Scientist: What surface does this nanobody cover on its target, a STAS domain-containing protein from Pseudoalteromonas? Here are the sequences.

Target: MIGHGKISCTWQSNILHLNVFGPFNVIGVKSAFEELKKQATICSQDTWYRIDVIDEQTLGCPEVMKIIGQTYVWSLENNCQMIAIVCANRVQLSLLNAFIEKSGLNIRAFTNQEEAIATLHNLSTQRG

Starting nanobody: EVQLVESGGGLVQAGGSLRLSCVASGIFSLMLQLAWYRQPPGNERDWVATILLKRAEYADSVKGRFTVSRDNAKNTLYLQMNSLEPEDTATYYCWDKFDDIWGQGTLVTVSS

Folding the sequences together gives this model.
């Protein structure tokens, strides 16, 4: 089976920017997870932040959603201080807010990319 | 469907050690907030330890003797039990708080 979906990663200071292009199948989301690990490791930042800009097709079946959740857990366990997720629509926002509330993870969902970037930047400058 | 399966229980002499494993099977679990509980024979289920991300907390009765850890790549939660006492005899259960799923338990018997 061929993997579907991809990510594009860019560092700006200690903020890792992911552009996320769905739809994902399990093979594709696992491949994206390996790419994320590679990018986070290359930077060697002591602490970092993550921002995901997801398209309308990124959120998928429950198994894909579980693996996406595993990417959040992995990041937060590996010195990521907070994750911002920029949603493409209100349905994604509602789903992610429910996940965030249930999980208690240090994640925030946005519909405005400029707001998400400003939030992470302010947090990174306040960090000791 | 997510299932938790404990293993590693058995008979051990006082002062000995055991390592329990809890493996998540089926559809992937986040392994986000996990706990160990134990039920001594004829008694209620007691909290042993909890782990959230990298932070672990322990019941006073096991501090310094038990260590909880996890391996997300293997979907496995561990409980390393050292300096075992007969009072540690119990069926040990793992619990995934996020998905609210319990394992079936593994029996640990500590002989004097």

Colleague: A mostly helical patch. Target residues Val73, Phe99 and Leu105 offer hydrophobic surface, with charged Lys66, Glu77 and Lys102 around them. Numbering is sequential along each chain, without an antibody scheme. The structures and binding effects we discuss all come from computation, not measurement.

Scientist: The first mutant is L32I/F98Y. Binder Leu32, in CDR1, rests against target Ser103 and Leu105; binder Phe98, in CDR3, against Phe99, Lys102 and Ser103. How does binding shift, if at all?

Colleague: It is predicted to shift upward, making this our baseline, the best design so far. Ile32 additionally reaches target Phe99, while Tyr98 keeps the old ring's partners. Binder Phe28 and Leu30 gain contact with Lys66, and binder Leu53 with Leu76. The fit may be snugger, though neither substitution can take the credit alone.

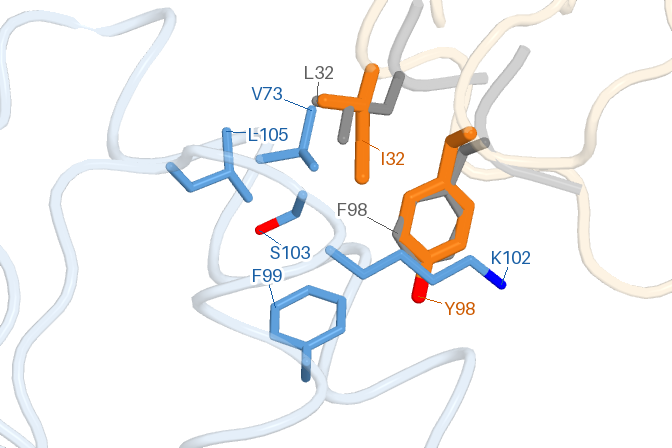
F98Y and L32I near target Phe99, Lys102, Ser103 and Leu105, with old side chains gray, new ones orange and target residues blue. In every panel, a dashed line is a polar contact in that particular model; the description keeps to bonds found in a majority of the models.

Scientist: Next is F28N/L30M/K54H/Y98E. Binder Phe28 touches target Glu63 and Lys66; Leu30 touches Lys66, Gly69, Gln70 and Phe99; Lys54 hydrogen-bonds to Glu77's backbone; Tyr98 covers Phe99, Lys102 and Ser103. Does this strengthen, weaken or preserve binding?

Colleague: Weakens it greatly, by this estimate. No reliable binding arrangement emerges. Replacing two aromatic rings with polar groups plausibly removes too much packing.

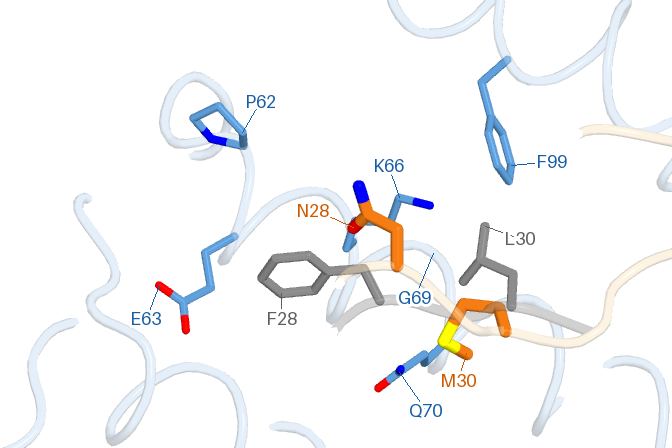
L30M and F28N, overlaid on the earlier design's pose, near target Glu63, Lys66 and Phe99.

Scientist: Binder Leu52, in CDR2, has no steady partner. Does L52F make a better or worse binder?

Colleague: A better one, as predicted, and it becomes the baseline. Phe52 lies against target Gly104 and Leu105, although binder Leu53 loses touch with Leu76. The larger ring probably reaches a loop that leucine cannot steadily cover.

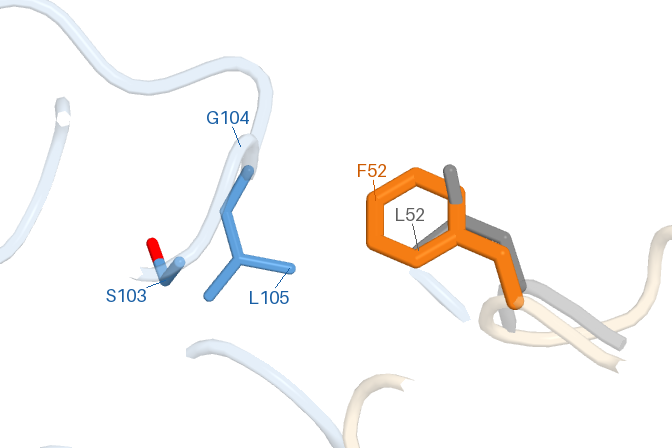
L52F beside target Ser103, Gly104 and Leu105.

Scientist: Binder Leu30 now contacts target Lys66, Gly69 and Gln70. Does L30M retain, exceed or fall short of the baseline's binding?

Colleague: It exceeds it in the prediction, so we keep it. Met30 trades Gln70 for target Phe99, and binder Leu53 regains Leu76. Methionine's longer, flexible chain seems suited to reaching that aromatic ring.

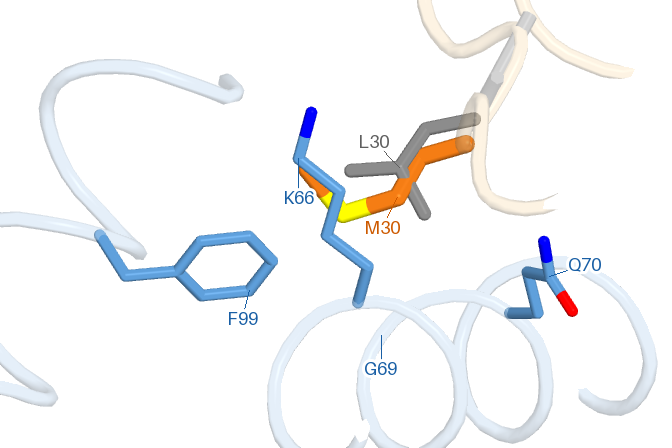
L30M among target Lys66, Gly69, Gln70 and Phe99.

Scientist: Consider F28R/F52N/L53S/D99Q. Binder Phe28 meets target Glu63 and Lys66; Phe52 meets Gly104 and Leu105; Leu53 meets Val73, Leu76, Glu77 and Leu105; Asp99 grazes Lys66. Positive, negative or null for affinity?

Colleague: Strongly negative, most likely; the prediction cannot place the nanobody with confidence. Three hydrophobic side chains turn polar at once, presumably leaving little reason to bury this surface.

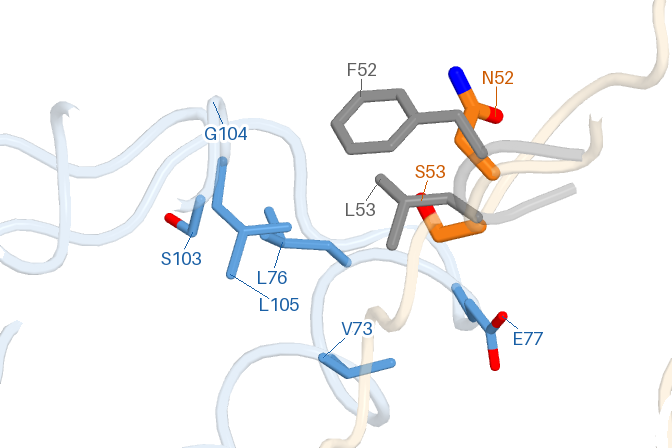
L53S and F52N, overlaid on the earlier design's pose, near target Val73, Leu76 and Leu105.

Scientist: F52S/L53V/K54S/Y98A changes those same two CDR2 residues, plus binder Lys54, bonded to target Glu77, and Tyr98, which packs around Lys102 and hydrogen-bonds to its backbone. Would the complex be more or less stable?

Colleague: Much less stable, computationally, with no trustworthy docking. All four side chains shrink, which probably leaves gaps, but their separate costs are unknown.

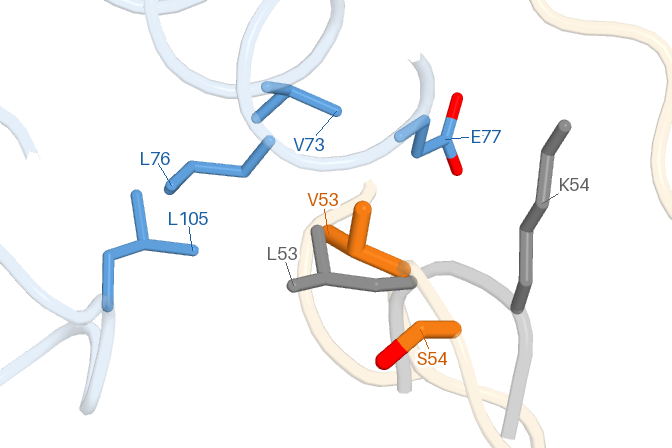
L53V and K54S, overlaid on the earlier design's pose, near target Val73, Leu76, Glu77 and Leu105.

Scientist: F52Y adds a hydroxyl to the binder ring lying on target Gly104 and Leu105. Which way does binding shift?

Colleague: Downward, in the prediction. Tyr52 hydrogen-bonds to Gly104's backbone but loses the packing. A polar group must shed water to make such a bond, so the gain may not repay the lost contact.

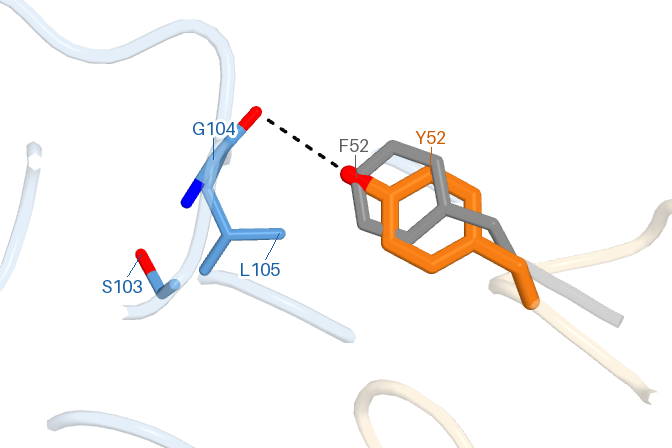
F52Y beside target Gly104 and Leu105.

Scientist: Binder Lys54 leans on target Glu77 and hydrogen-bonds to its backbone. What is your estimate for K54R?

Colleague: It preserves binding, by this estimate, and the baseline stays. Arg54 makes the same contacts, suggesting that either long, positive side chain serves.

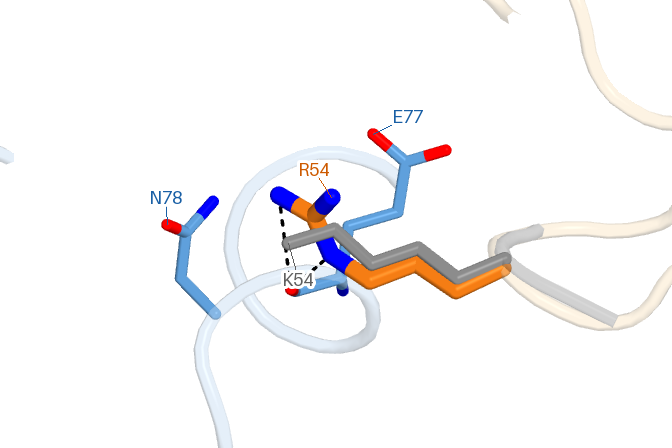
K54R near target Glu77 and Asn78.

Scientist: Take F52Y/L53H. Binder Phe52 covers target Gly104 and Leu105, while Leu53 sits among Val73, Leu76, Glu77 and Leu105. Better binder or worse?

Colleague: A far worse one is predicted, with its placement uncertain. F52Y alone costs less, so histidine probably adds to the damage by putting a polar ring among aliphatic side chains.

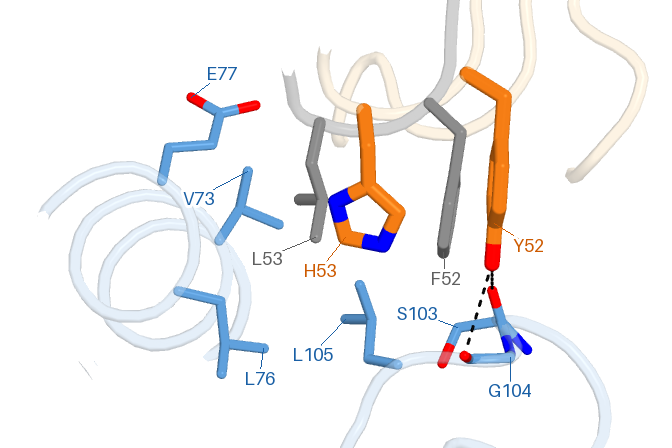
L53H and F52Y near target Val73, Leu76, Glu77, Gly104 and Leu105.

Scientist: L53I moves the branch point of that same binder leucine, among the same four target residues. How does it compare with the baseline?

Colleague: Its computed binding exceeds the baseline's, and we carry it forward. Ile53 keeps all four partners, while binder Phe28 gains a backbone hydrogen bond to target Lys66. A subtly better shape is plausible, but the local contacts don't explain the gain.

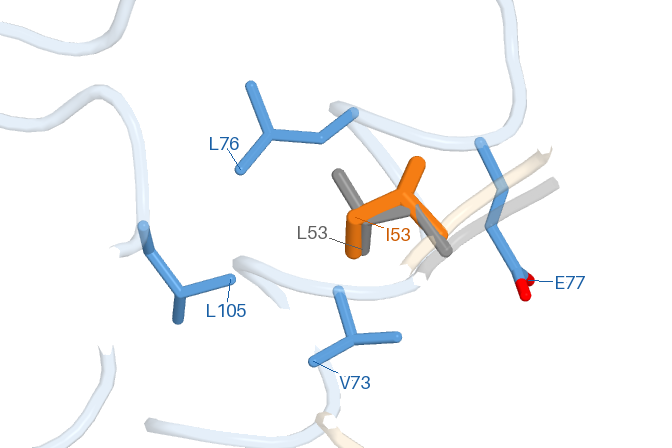
L53I among target Val73, Leu76, Glu77 and Leu105.

Scientist: Now F28H/S29L/I32V/D99T. Binder Phe28 touches target Glu63 and Lys66; Ser29 makes a backbone hydrogen bond with Gln70; Ile32 touches Phe99, Ser103 and Leu105; Asp99 forms a salt bridge with Lys66. How do you rate it for affinity?

Colleague: Very negative, by prediction, and no convincing complex appears. Threonine cannot form the salt bridge, valine has less reach and histidine is more polar; any could contribute.

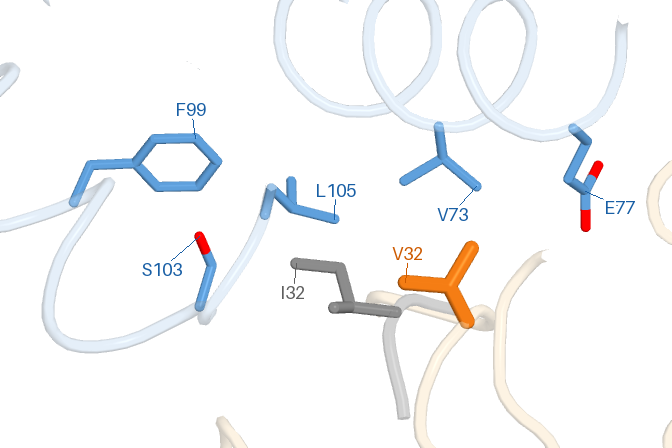
I32V, overlaid on the earlier design's pose, near target Phe99, Ser103 and Leu105.

Scientist: In M30A/I53Y/K54R/Y98W, binder Met30 starts out against target Lys66, Gly69 and Phe99, Ile53 in the Val73 patch, Lys54 on Glu77, and Tyr98 on Phe99, Lys102 and Ser103. More stable or less?

Colleague: Far less stable, as modelled, without a dependable orientation. K54R is tolerated alone, so I suspect lost packing from alanine or crowding by the bulkier rings.

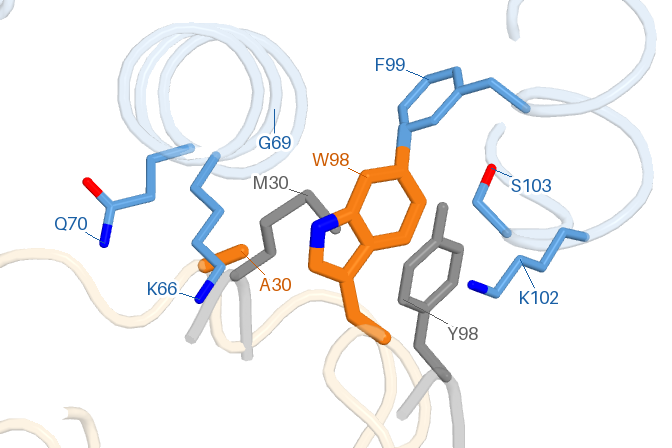
Y98W and M30A near target Lys66, Gly69, Phe99 and Lys102.

Scientist: K97E reverses the charge of a binder CDR3 residue with no lasting target contact. Does binding shift?

Colleague: It is predicted to shift sharply downward. Glu97 also has no steady partner, and binder Phe28 loses its backbone bond to target Lys66. The contacts hardly explain so large a drop; altered loop shape or electrostatics might.

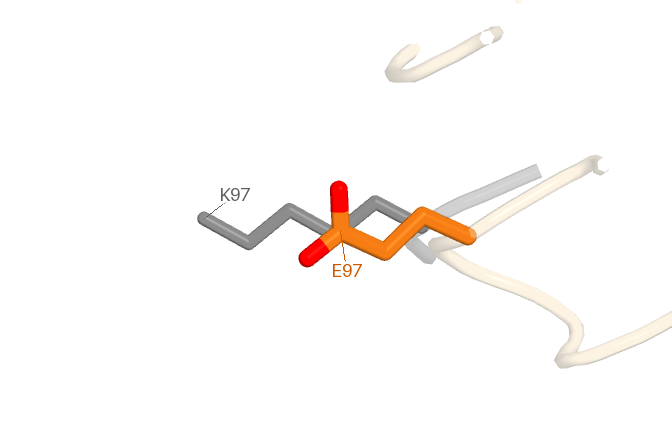
K97E, with no target residue close enough to be drawn.

Scientist: What about S29A/Q33K/K97E/D99E? Binder Ser29 has its backbone bond with target Gln70, Asp99 pairs with Lys66, and Gln33 and Lys97 lack steady partners. Stronger, weaker or preserved?

Colleague: Stronger, by this estimate, and all four enter the baseline. Ala29 keeps the backbone bond, Glu99 keeps the salt bridge, and Lys33 and Glu97 stay off the target. Binder Phe28 gains target Ile67 but loses its bond to Lys66. Lys33 may offset the charge change at 97, though nothing isolates that. A substitution's effect evidently can depend on its company.

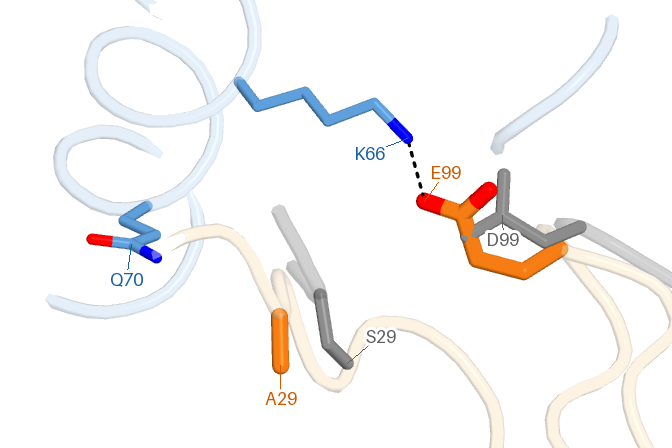
S29A and D99E near target Lys66 and Gln70.

Scientist: Next, F28G/M30F/I53L/Y98F. Binder Phe28 now covers target Glu63, Lys66 and Ile67. Met30 and Tyr98 both touch target Phe99, and Ile53 occupies the Val73 patch. Does that make a better or worse binder?

Colleague: Much worse, the prediction says. The new residues at 30, 53 and 98 keep their partners, but Gly28 only brushes Lys66. Also lost are binder Glu99's salt bridge and the hydrogen bonds from binder Ile27 to Gln70 and binder Lys54 to Asn79. The missing ring is my main suspect, though I53L also undoes an earlier gain.

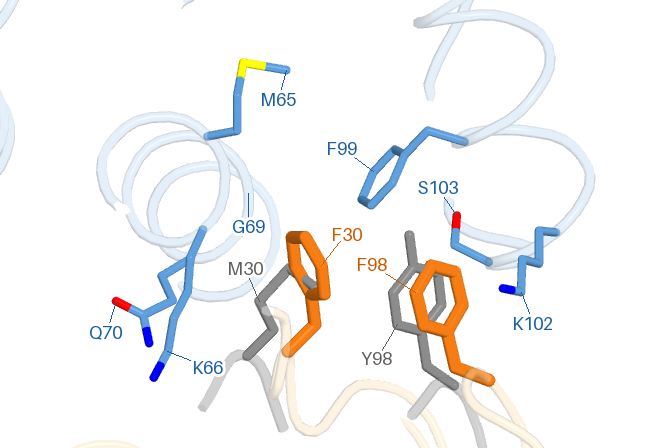
M30F and Y98F near target Lys66, Gly69, Phe99 and Lys102.

Scientist: F28N alone replaces that binder ring on target Glu63, Lys66 and Ile67. Does it retain, exceed or fall short of the baseline?

Colleague: Predicted binding falls far short. Asn28 keeps Lys66 and gains a backbone hydrogen bond with target Gln70, but leaves Glu63 and Ile67. This position seems to need a broad nonpolar face.

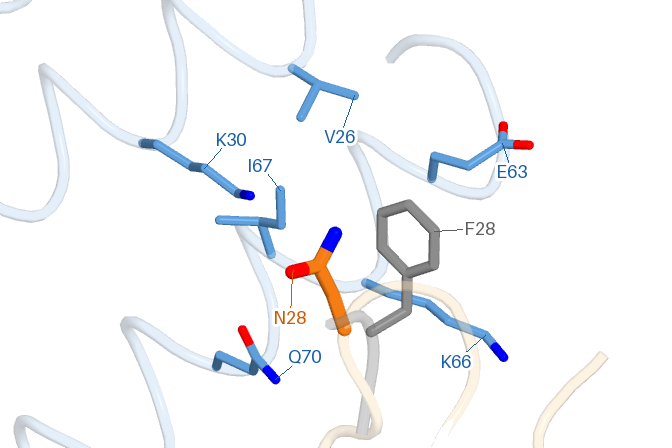
F28N near target Glu63, Lys66, Ile67 and Gln70.

Scientist: Rate I27Y/I53N/K54Y/Y98F for affinity. Binder Ile27 has a backbone bond with target Gln70; Ile53 touches Val73, Leu76, Glu77 and Leu105; Lys54 bonds to Glu77 and Asn79; Tyr98 packs around Lys102 and bonds to its backbone.

Colleague: Heavily negative, as computed. Tyr27 drifts from the target, and Asn53 merely skims Leu76. Tyr54 rests on Leu76 and Glu77 without the hydrogen bonds, and Phe98 keeps its packing but loses its bond. Stripping the hydrophobic contact at 53 probably contributes, alongside those lost bonds.

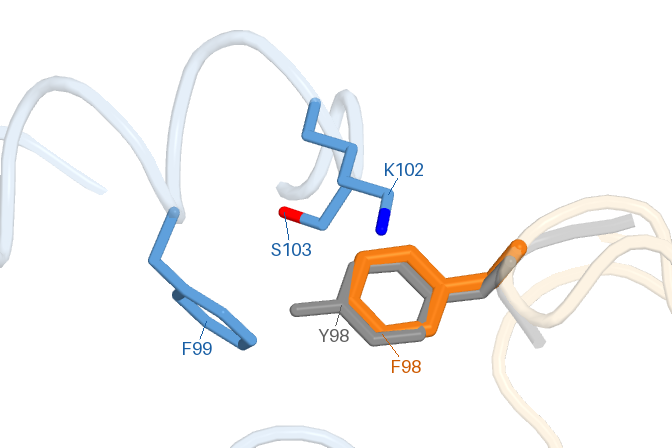
Y98F beside target Phe99, Lys102 and Ser103.

Scientist: With I27Q/M31L, binder Ile27 begins with just that bond to target Gln70, and Met31 only grazes Val73. Would the complex be more or less stable?

Colleague: More stable, in the prediction, giving a new baseline. Gln27 keeps the backbone bond and adds a hydrogen bond to target Lys30, while Leu31 remains marginal. An amide suits a lysine neighbour and may explain the gain, but the substitutions aren't separated.

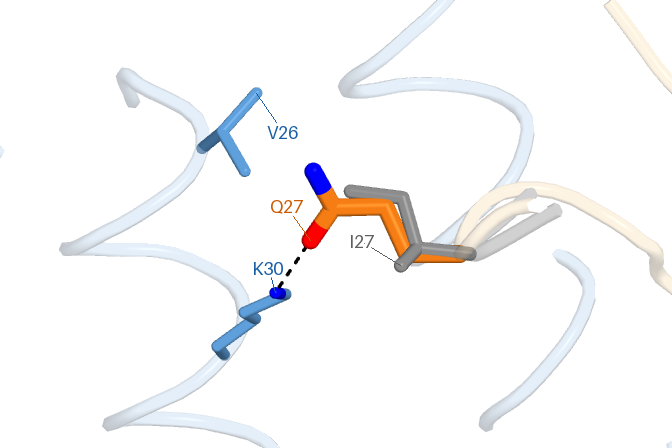
I27Q near target Val26 and Lys30.

Scientist: Binder Phe28 now lies against target Val26, Glu63, Lys66 and Ile67. How does binding shift with F28K?

Colleague: Steeply downward, by prediction. Lys28 forms a salt bridge with Glu63 and still touches Lys66 and Ile67, but loses Val26 and brings its charge close to target Lys30. Repulsion and the missing ring probably outweigh the new pairing.

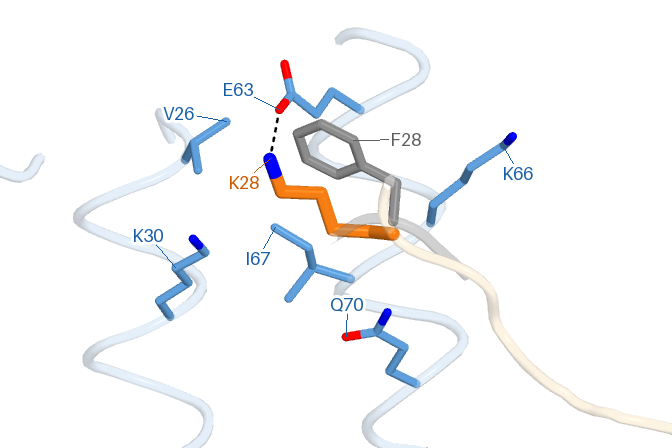
F28K among target Val26, Lys30, Glu63, Lys66 and Ile67.

Scientist: Which design is best overall?

Colleague: The baseline that includes I27Q/M31L. It is predicted to bind far better than the start, with a confidently modelled interface.

Its sequence is: EVQLVESGGGLVQAGGSLRLSCVASGQFAMLIKLAWYRQPPGNERDWVATIFIKRAEYADSVKGRFTVSRDNAKNTLYLQMNSLEPEDTATYYCWDEYEDIWGQGTLVTVSS

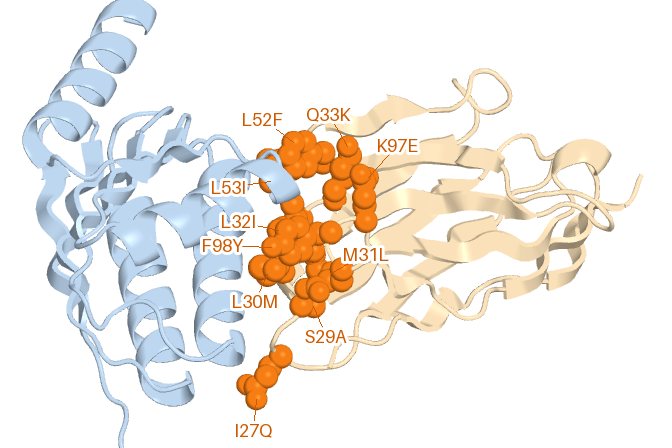
The final complex, with the target pale blue, the binder pale orange and side chains that differ from the start as orange spheres.

Scientist: So what does this target want from a binder?

Colleague: The predictions favor well-fitted hydrophobic side chains: binder Phe28 against target Val26 and Ile67, Met30 and Ile32 reaching target Phe99, Phe52 on Gly104 and Leu105, and Ile53 among Val73, Leu76 and Leu105. Binder Tyr98 adds a ring over target Phe99, Lys102 and Ser103.

Around that packing, the favored design has complementary polar groups. Binder Gln27 meets target Lys30, binder positions 27 and 29 make backbone bonds with Gln70, and binder Glu99 pairs with Lys66. Target Glu77 is held by the binder's framework residues Arg70 and Asn72, with lysine or arginine at 54 alongside.

The predictions disfavor asparagine or lysine at binder position 28, a hydroxyl on the ring at 52, polar residues at 53, shrinking several contact residues together, and reversing the charge at 97 on its own. At 28 and 52, a new hydrogen bond or salt bridge does not appear to repay lost packing.